# A minibinder against a DUF2147 protein

The surface that the binder covered on its target, a DUF2147 domain-containing protein from Spirosoma pollinicola, consisted of several strands and a hydrophobic loop, bordered by polar and charged residues.

Target sequence: MSHTSDMAQPSILAKINPDEVIGTWVSEGQDSKMEIYKSGNTYCDRLLAGWGNKLYEKDGKTLKKDTKNPDNKLRNRPLLNMEFITDLRYEGGEYTGCNLYVAQLGRTVSCKMKFNQRTLVMRAYVGFPLLGMIKKWTRVI

Starting binder, 77 residues: YTEAESVEIMLDVIKAIFESSDDENATVLVQLGGSLRPFTISRKAFNKILDILAKESDLDKRAEIAIKLLREEEAKQ

Predicted structure:
Amino acid sequence: MSHTSDMAQPSILAKINPDEVIGTWVSEGQDSKMEIYKSGNTYCDRLLAGWGNKLYEKDGKTLKKDTKNPDNKLRNRPLLNMEFITDLRYEGGEYTGCNLYVAQLGRTVSCKMKFNQRTLVMRAYVGFPLLGMIKKWTRVI
Amino acid sequence: YTEAESVEIMLDVIKAIFESSDDENATVLVQLGGSLRPFTISRKAFNKILDILAKESDLDKRAEIAIKLLREEEAKQ
Repeated sequence: MSHTSDMAQPSILAKINPDEVIGTWVSEGQDSKMEIYKSGNTYCDRLLAGWGNKLYEKDGKTLKKDTKNPDNKLRNRPLLNMEFITDLRYEGGEYTGCNLYVAQLGRTVSCKMKFNQRTLVMRAYVGFPLLGMIKKWTRVI
Repeated sequence: YTEAESVEIMLDVIKAIFESSDDENATVLVQLGGSLRPFTISRKAFNKILDILAKESDLDKRAEIAIKLLREEEAKQ
């Protein structure tokens, strides 16, 4: 039975590859830019630029640092090139289980990502959410 | 985290995003009827909510007021 009907190919489904998240992304409003890359079995990012995050202090010369980090050993590191999104796993059609570090607060929140066509839609939330946030990213290059 | 703590943290996150960008709007999710409903809130509307919350120091009351005001903003959409 399965022999004669078995020539069907899943090519229609092949448009979504989990590695499609790899690349350079700019946020809606263009306030930040990140590179997503694969690290072992998960994905994470590296912050490349932040128009709205303003990587420099008001003097235009001093790089902003991770001063709110709960680990005092990390408080002198610059925000530039930091990882903000870690442990992103592709499961069931979306990227789940990720952590989003919010340097302005020194806090980590939960995130999920999924594609809506060519847009990468990130949801941020904490615990049992009454309130969350969406941030959208578009590919650059 | 309690519900109040979760709301407070997410208010702080939304505030940080507005403060670190020139965006006039943010897309937030507020719980309504057992599901999270997305809507766009302006910087101006969000700042008015923060101004109202500044008058209340109790964490539970702040969360209650915040969710009520956010639901009212969603209802205007």

The binder's first helix lay across target residues Q104, L105, R107 and much of the stretch from A124 to M133. Its first strand paired with the target backbone at L130, G132 and I134. All structures and effects came from computed predictions, not from measurements.

## 1. I9->A and S21->N

Variant I9->A/S21->N showed a large predicted loss in affinity against the starting design. Binder I9 had packed against target R107 and V126, and binder S21 against target D31. Alanine may have removed useful packing, but the variant could not be placed reliably, and neither mutation was kept.

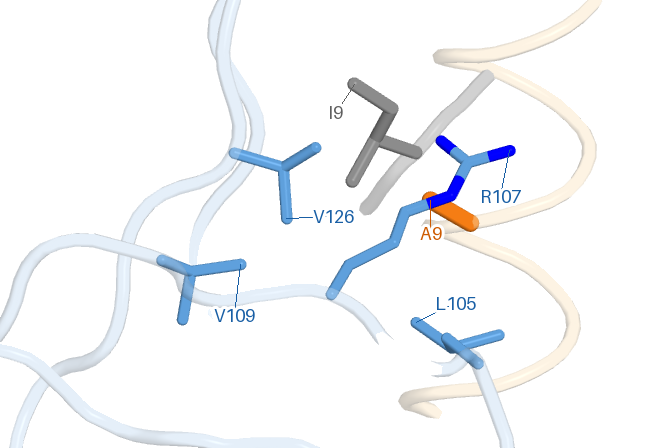
I9->A near target R107 and V126, with the old side chain gray, the new one orange and target residues blue. The close-ups each come from a single predicted structure, whose polar contacts are dashed; the description keeps to bonds found in a majority of the models.

## 2. M10->K and S21->A

For the M10->K/S21->A variant, predicted affinity declined steeply. Binder M10 had nestled among target A124, Y125, V126, L131 and G132, where a charged lysine would probably be costly to bury. No dependable complex emerged, and the share of S21->A remained unknown.

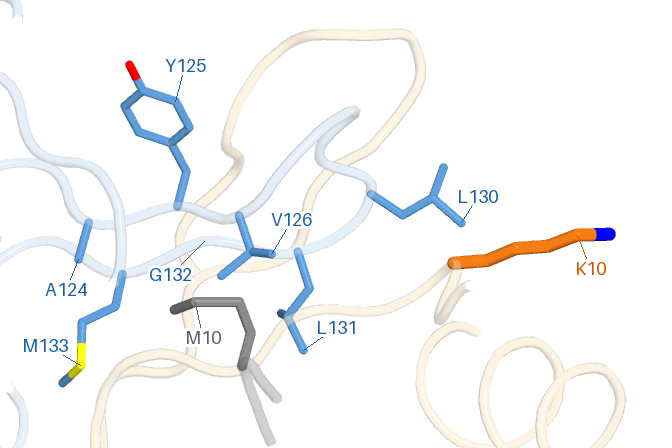
M10->K, overlaid on the earlier pose, among target A124, Y125, V126 and L131.

## 3. M10->L and L29->A

The binder with M10->L and L29->A was predicted to fall far short of the working design, still the starting sequence. Its placement was uncertain. Branched leucine may have fitted the methionine's site poorly, while alanine lacked the reach with which binder L29 had met target R123 and I134.

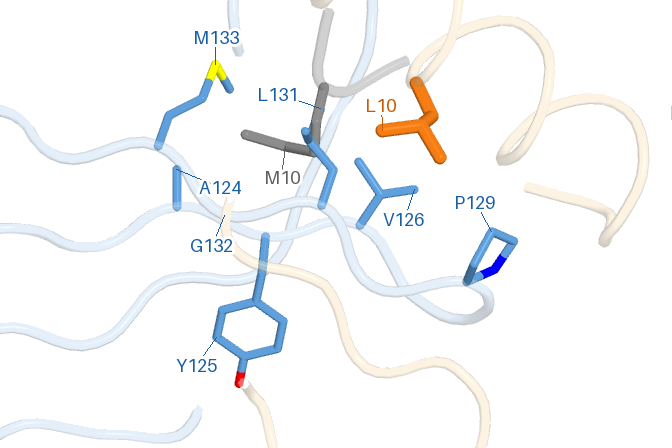
M10->L beside target A124, Y125, V126 and L131.

## 4. T27->E and Q31->R

Variant T27->E/Q31->R brought a predicted gain in affinity and became the working design. Both strand positions kept their backbone hydrogen bonds, to target I134 and L130 respectively. Binder E27 added a salt bridge to target K136, while binder R31 reached target F128 and hydrogen-bonded to the backbone of P129. The longer side chains plausibly reinforced both ends of the strand pairing, though neither was tested alone.

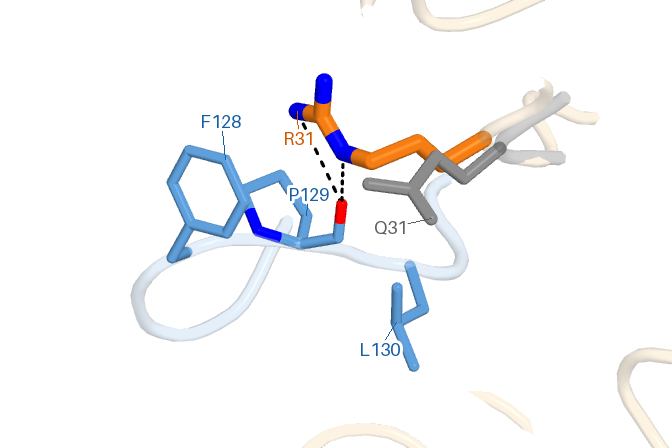
Q31->R beside target F128, P129 and L130.

## 5. I14->A and E19->L

For the I14->A/E19->L variant, computed affinity dropped sharply. Binder I14 had rested on target L131, whereas binder E19 only grazed target K54. Lost hydrophobic packing at position 14 seemed the likelier cause, although there was no trustworthy pose to confirm it.

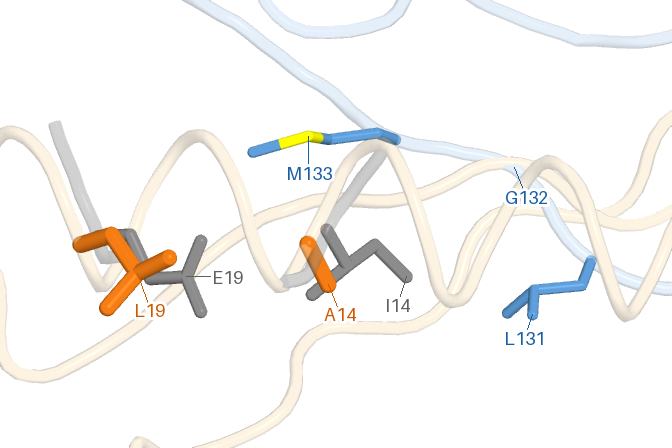
I14->A and E19->L, overlaid on the earlier pose, with target L131, G132 and M133.

## 6. M10->F and I14->K

The binder with M10->F and I14->K was predicted to underperform the working design by a wide margin. Binder F10 touched target L131, G132 and M133 but gave up A124, Y125 and V126. Binder K14 lay against target M133 instead of L131, and neighbouring helix contacts shifted. A rigid ring and a new charge may together have unseated the helix from this nonpolar patch.

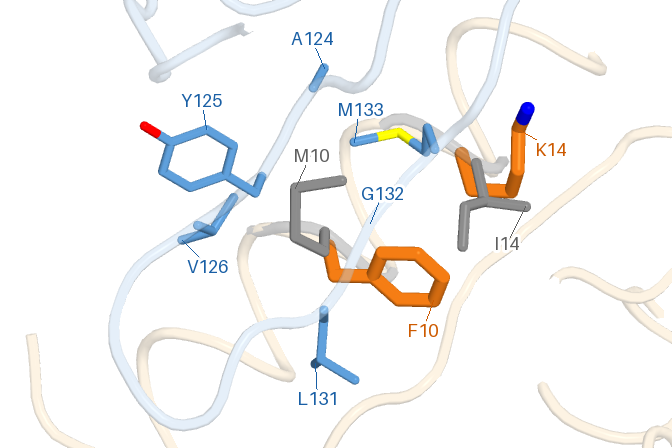
M10->F and I14->K with target A124 to V126 and L131 to M133.

## 7. S21->E and V30->F

Variant S21->E/V30->F suffered a large loss in modelled affinity. Binder E21 formed salt bridges with target K54 and K135 but sat against the like charge of D31. Binder F30 merely brushed target L130 and L131, and binder E3 lost touch with L130. Repulsion or the bulky ring may have outweighed the bridges, but the contacts did not explain so large a loss.

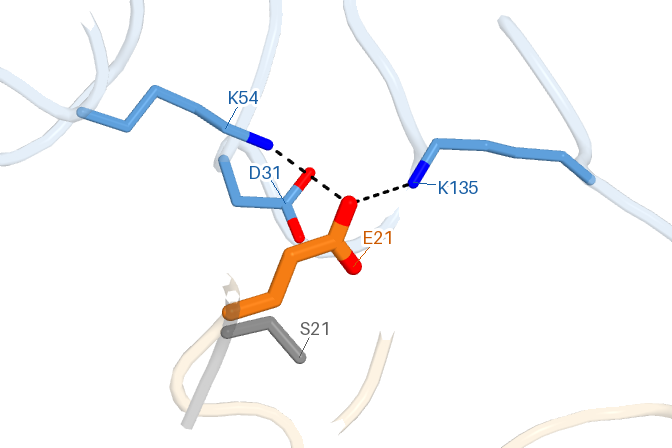
S21->E among target D31, K54 and K135.

## 8. V13->E and D23->Q

For the V13->E/D23->Q variant, predicted affinity fell heavily, and the binding mode was unresolved. Glutamine removed a negative charge near target D31, which should have been benign. Suspicion therefore fell on binder position 13, where a carboxylate replaced a valine that had packed against target V102.

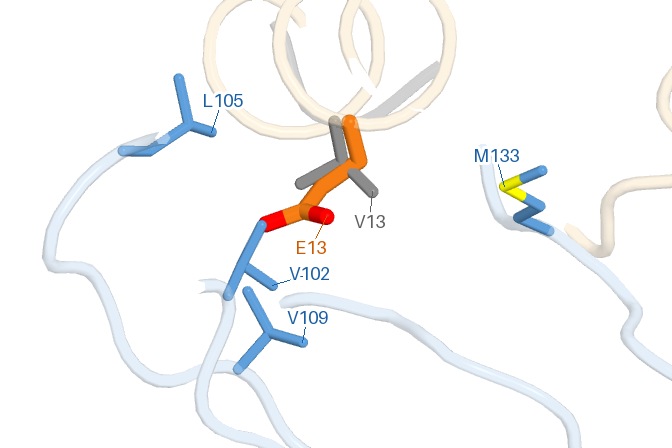
V13->E, overlaid on the earlier pose, near target V102, L105, V109 and M133.

## 9. D12->N and E27->D

The binder with D12->N and E27->D was predicted to match the working design roughly, and was not adopted. Binder N12 still rested on target L105. The shorter binder D27 kept its backbone bond to target I134, but lost the K136 salt bridge and approached the negative target E28. That bridge thus appeared dispensable, unless N12 compensated.

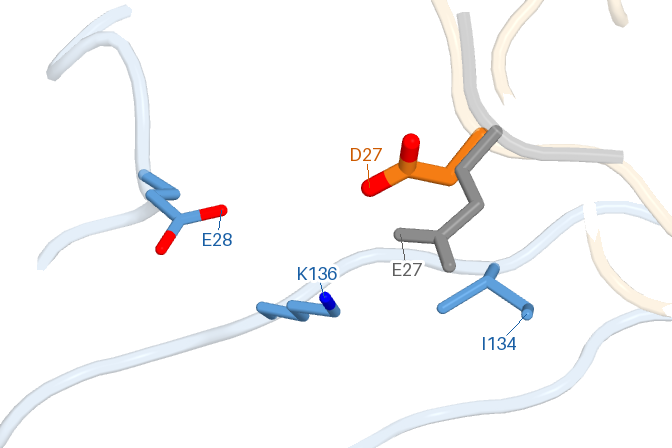
E27->D with target E28, I134 and K136.

## 10. D12->V and A16->S

Variant D12->V/A16->S registered a predicted loss in affinity. The two positions still touched target L105 and Q104 respectively, so the contacts offered no explanation. Serine favors a helix less than alanine does, which may have contributed.

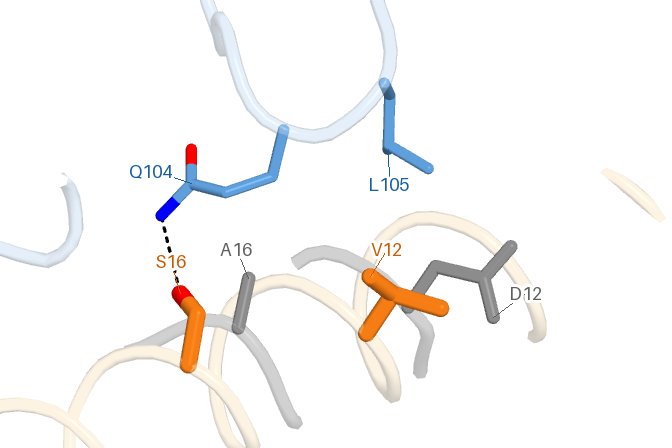
D12->V and A16->S beside target Q104 and L105.

## 11. V7->R and L29->M

For the V7->R/L29->M variant, computed affinity declined. Binder M29 preserved the contacts with target R123, G132 and I134. Binder R7 stayed on target L130, although binder E3 left it. A charge beside that leucine, or a more flexible side chain on the strand, could have been responsible.

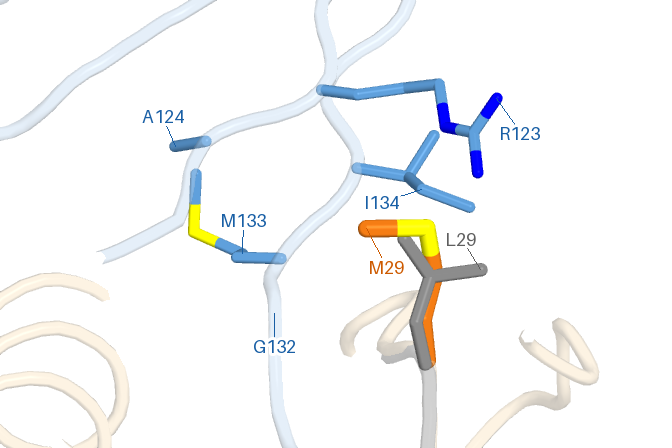
L29->M against target R123, G132 and I134.

## 12. D23->E and A26->S

The binder with D23->E and A26->S came out about level with the working design in predicted affinity and did not replace it. Binder E23 traded proximity to target D31 for a hydrogen bond to the backbone of target G29. Binder position 26 remained in marginal contact with target M133. This edge of the interface seemed tolerant of conservative mutations.

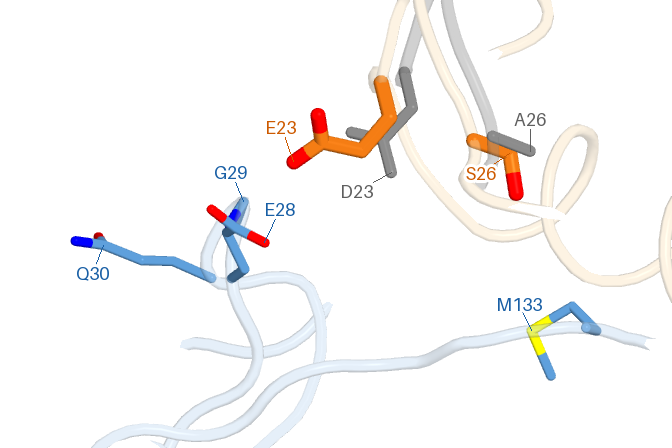
D23->E and A26->S with target G29 and M133.

## 13. I9->Y and L29->V

Variant I9->Y/L29->V gave a loss in modelled affinity. Both positions kept their partners, but their surroundings shifted. Binder S6 moved from target V126 to G127 and the F128 backbone, while binder D12 and R31 lost target L105 and F128 respectively. The altered side-chain sizes may have disturbed the overall fit.

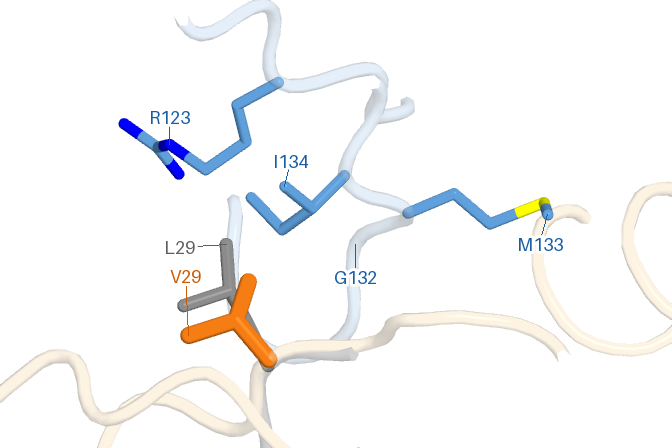
L29->V beside target R123, G132 and I134.

## 14. M10->N and L11->M

For the M10->N/L11->M variant, predicted affinity declined severely, leaving no credible pose. Short, polar asparagine was probably a poor occupant of the methionine's hydrophobic site. Binder L11 had leaned on target L131, however, so its replacement could also have mattered.

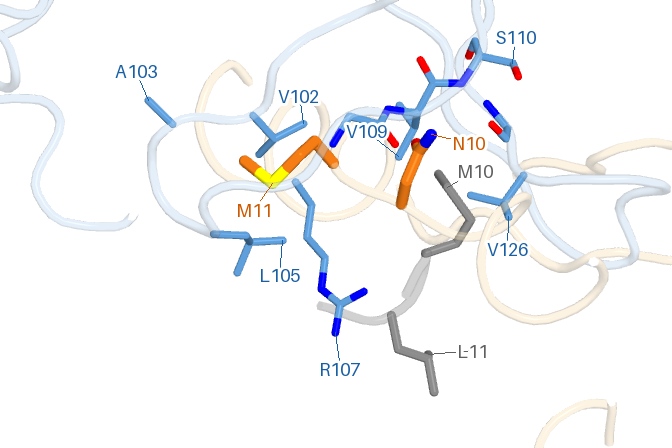
M10->N and L11->M, overlaid on the earlier pose, with target V102, V109, Y125 and V126.

## 15. I17->E and S21->T

The binder with I17->E and S21->T was predicted to outbind the working design, and took its place. Binder E17 retained packing on target M133 and formed salt bridges with K54 and K135, despite the nearby D31. Binder T21 stayed against target D31 without adding charge. Elsewhere, binder V13 gained target M133, and the backbone of binder E19 bonded to target N53. The same lysines had been engaged in variant 7, so position 17 may have offered better geometry, although the accompanying mutations differed.

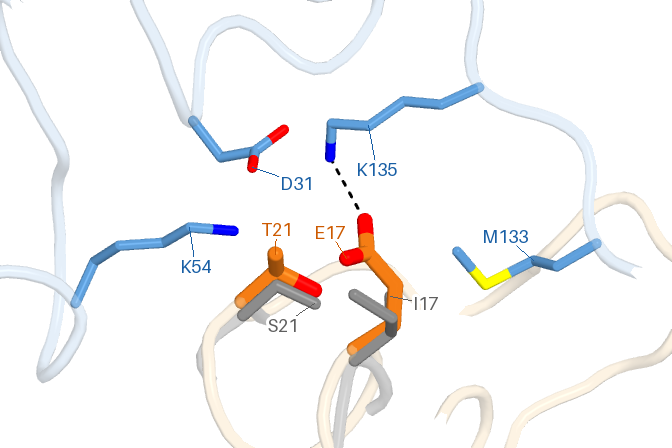
I17->E and S21->T among target D31, K54, M133 and K135.

## 16. Y1->W and L36->V

Variant Y1->W/L36->V showed a predicted loss in affinity and was set aside. Binder W1 packed on target R107 and V126 but lacked the tyrosine's hydrogen bond to R107. The shorter binder V36 no longer held target P129, and binder R31 lost target F128 and P129. Either mutation could have loosened the hold around the hydrophobic loop.

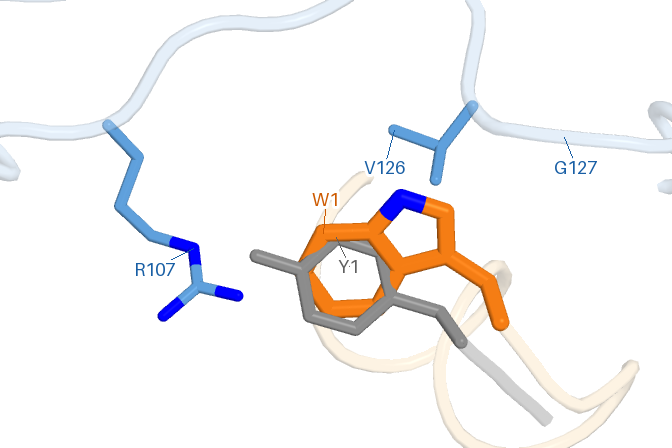
Y1->W near target R107, V126 and G127.

## What the target asks of a binder

The best design was variant 15, carrying I17->E, S21->T, T27->E and Q31->R. Its interface was confidently modelled, and its predicted binding was far better than that of the start.

Final binder: YTEAESVEIMLDVIKAEFESTDDENAEVLVRLGGSLRPFTISRKAFNKILDILAKESDLDKRAEIAIKLLREEEAKQ

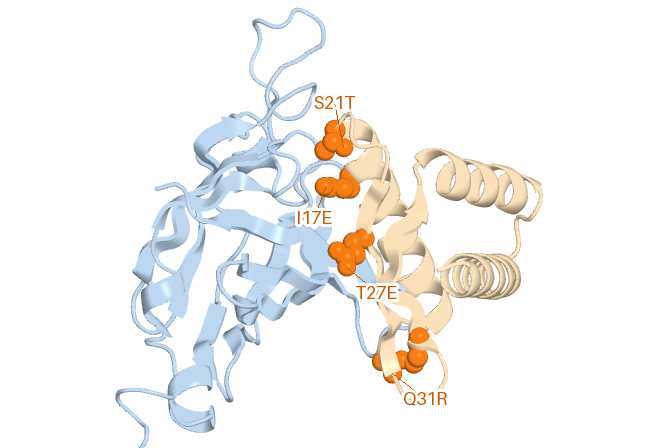
The final complex, with the target pale blue, the binder pale orange and the mutated side chains as orange spheres.

The predictions favored a nonpolar helix face, with binder V7, I9, M10, L11, V13 and I14 covering the target from A124 to M133. Methionine at position 10 appeared central, since every variant replacing it fared far worse, though each carried a second mutation. Alongside, they favored a strand paired with target L130, G132 and I134, with leucine at binder position 29, arginine at 31 and an acidic residue at 27. At the rim, they favored binder E17 facing target K54 and K135, a neutral T21 beside target D31, and retention of binder Y1 and L36.

Subject to the same ambiguity of paired mutations, the predictions argued against charges at binder positions 7, 10, 13 and 14, glutamate at 21, and smaller side chains at 9, 14, 29 and 36.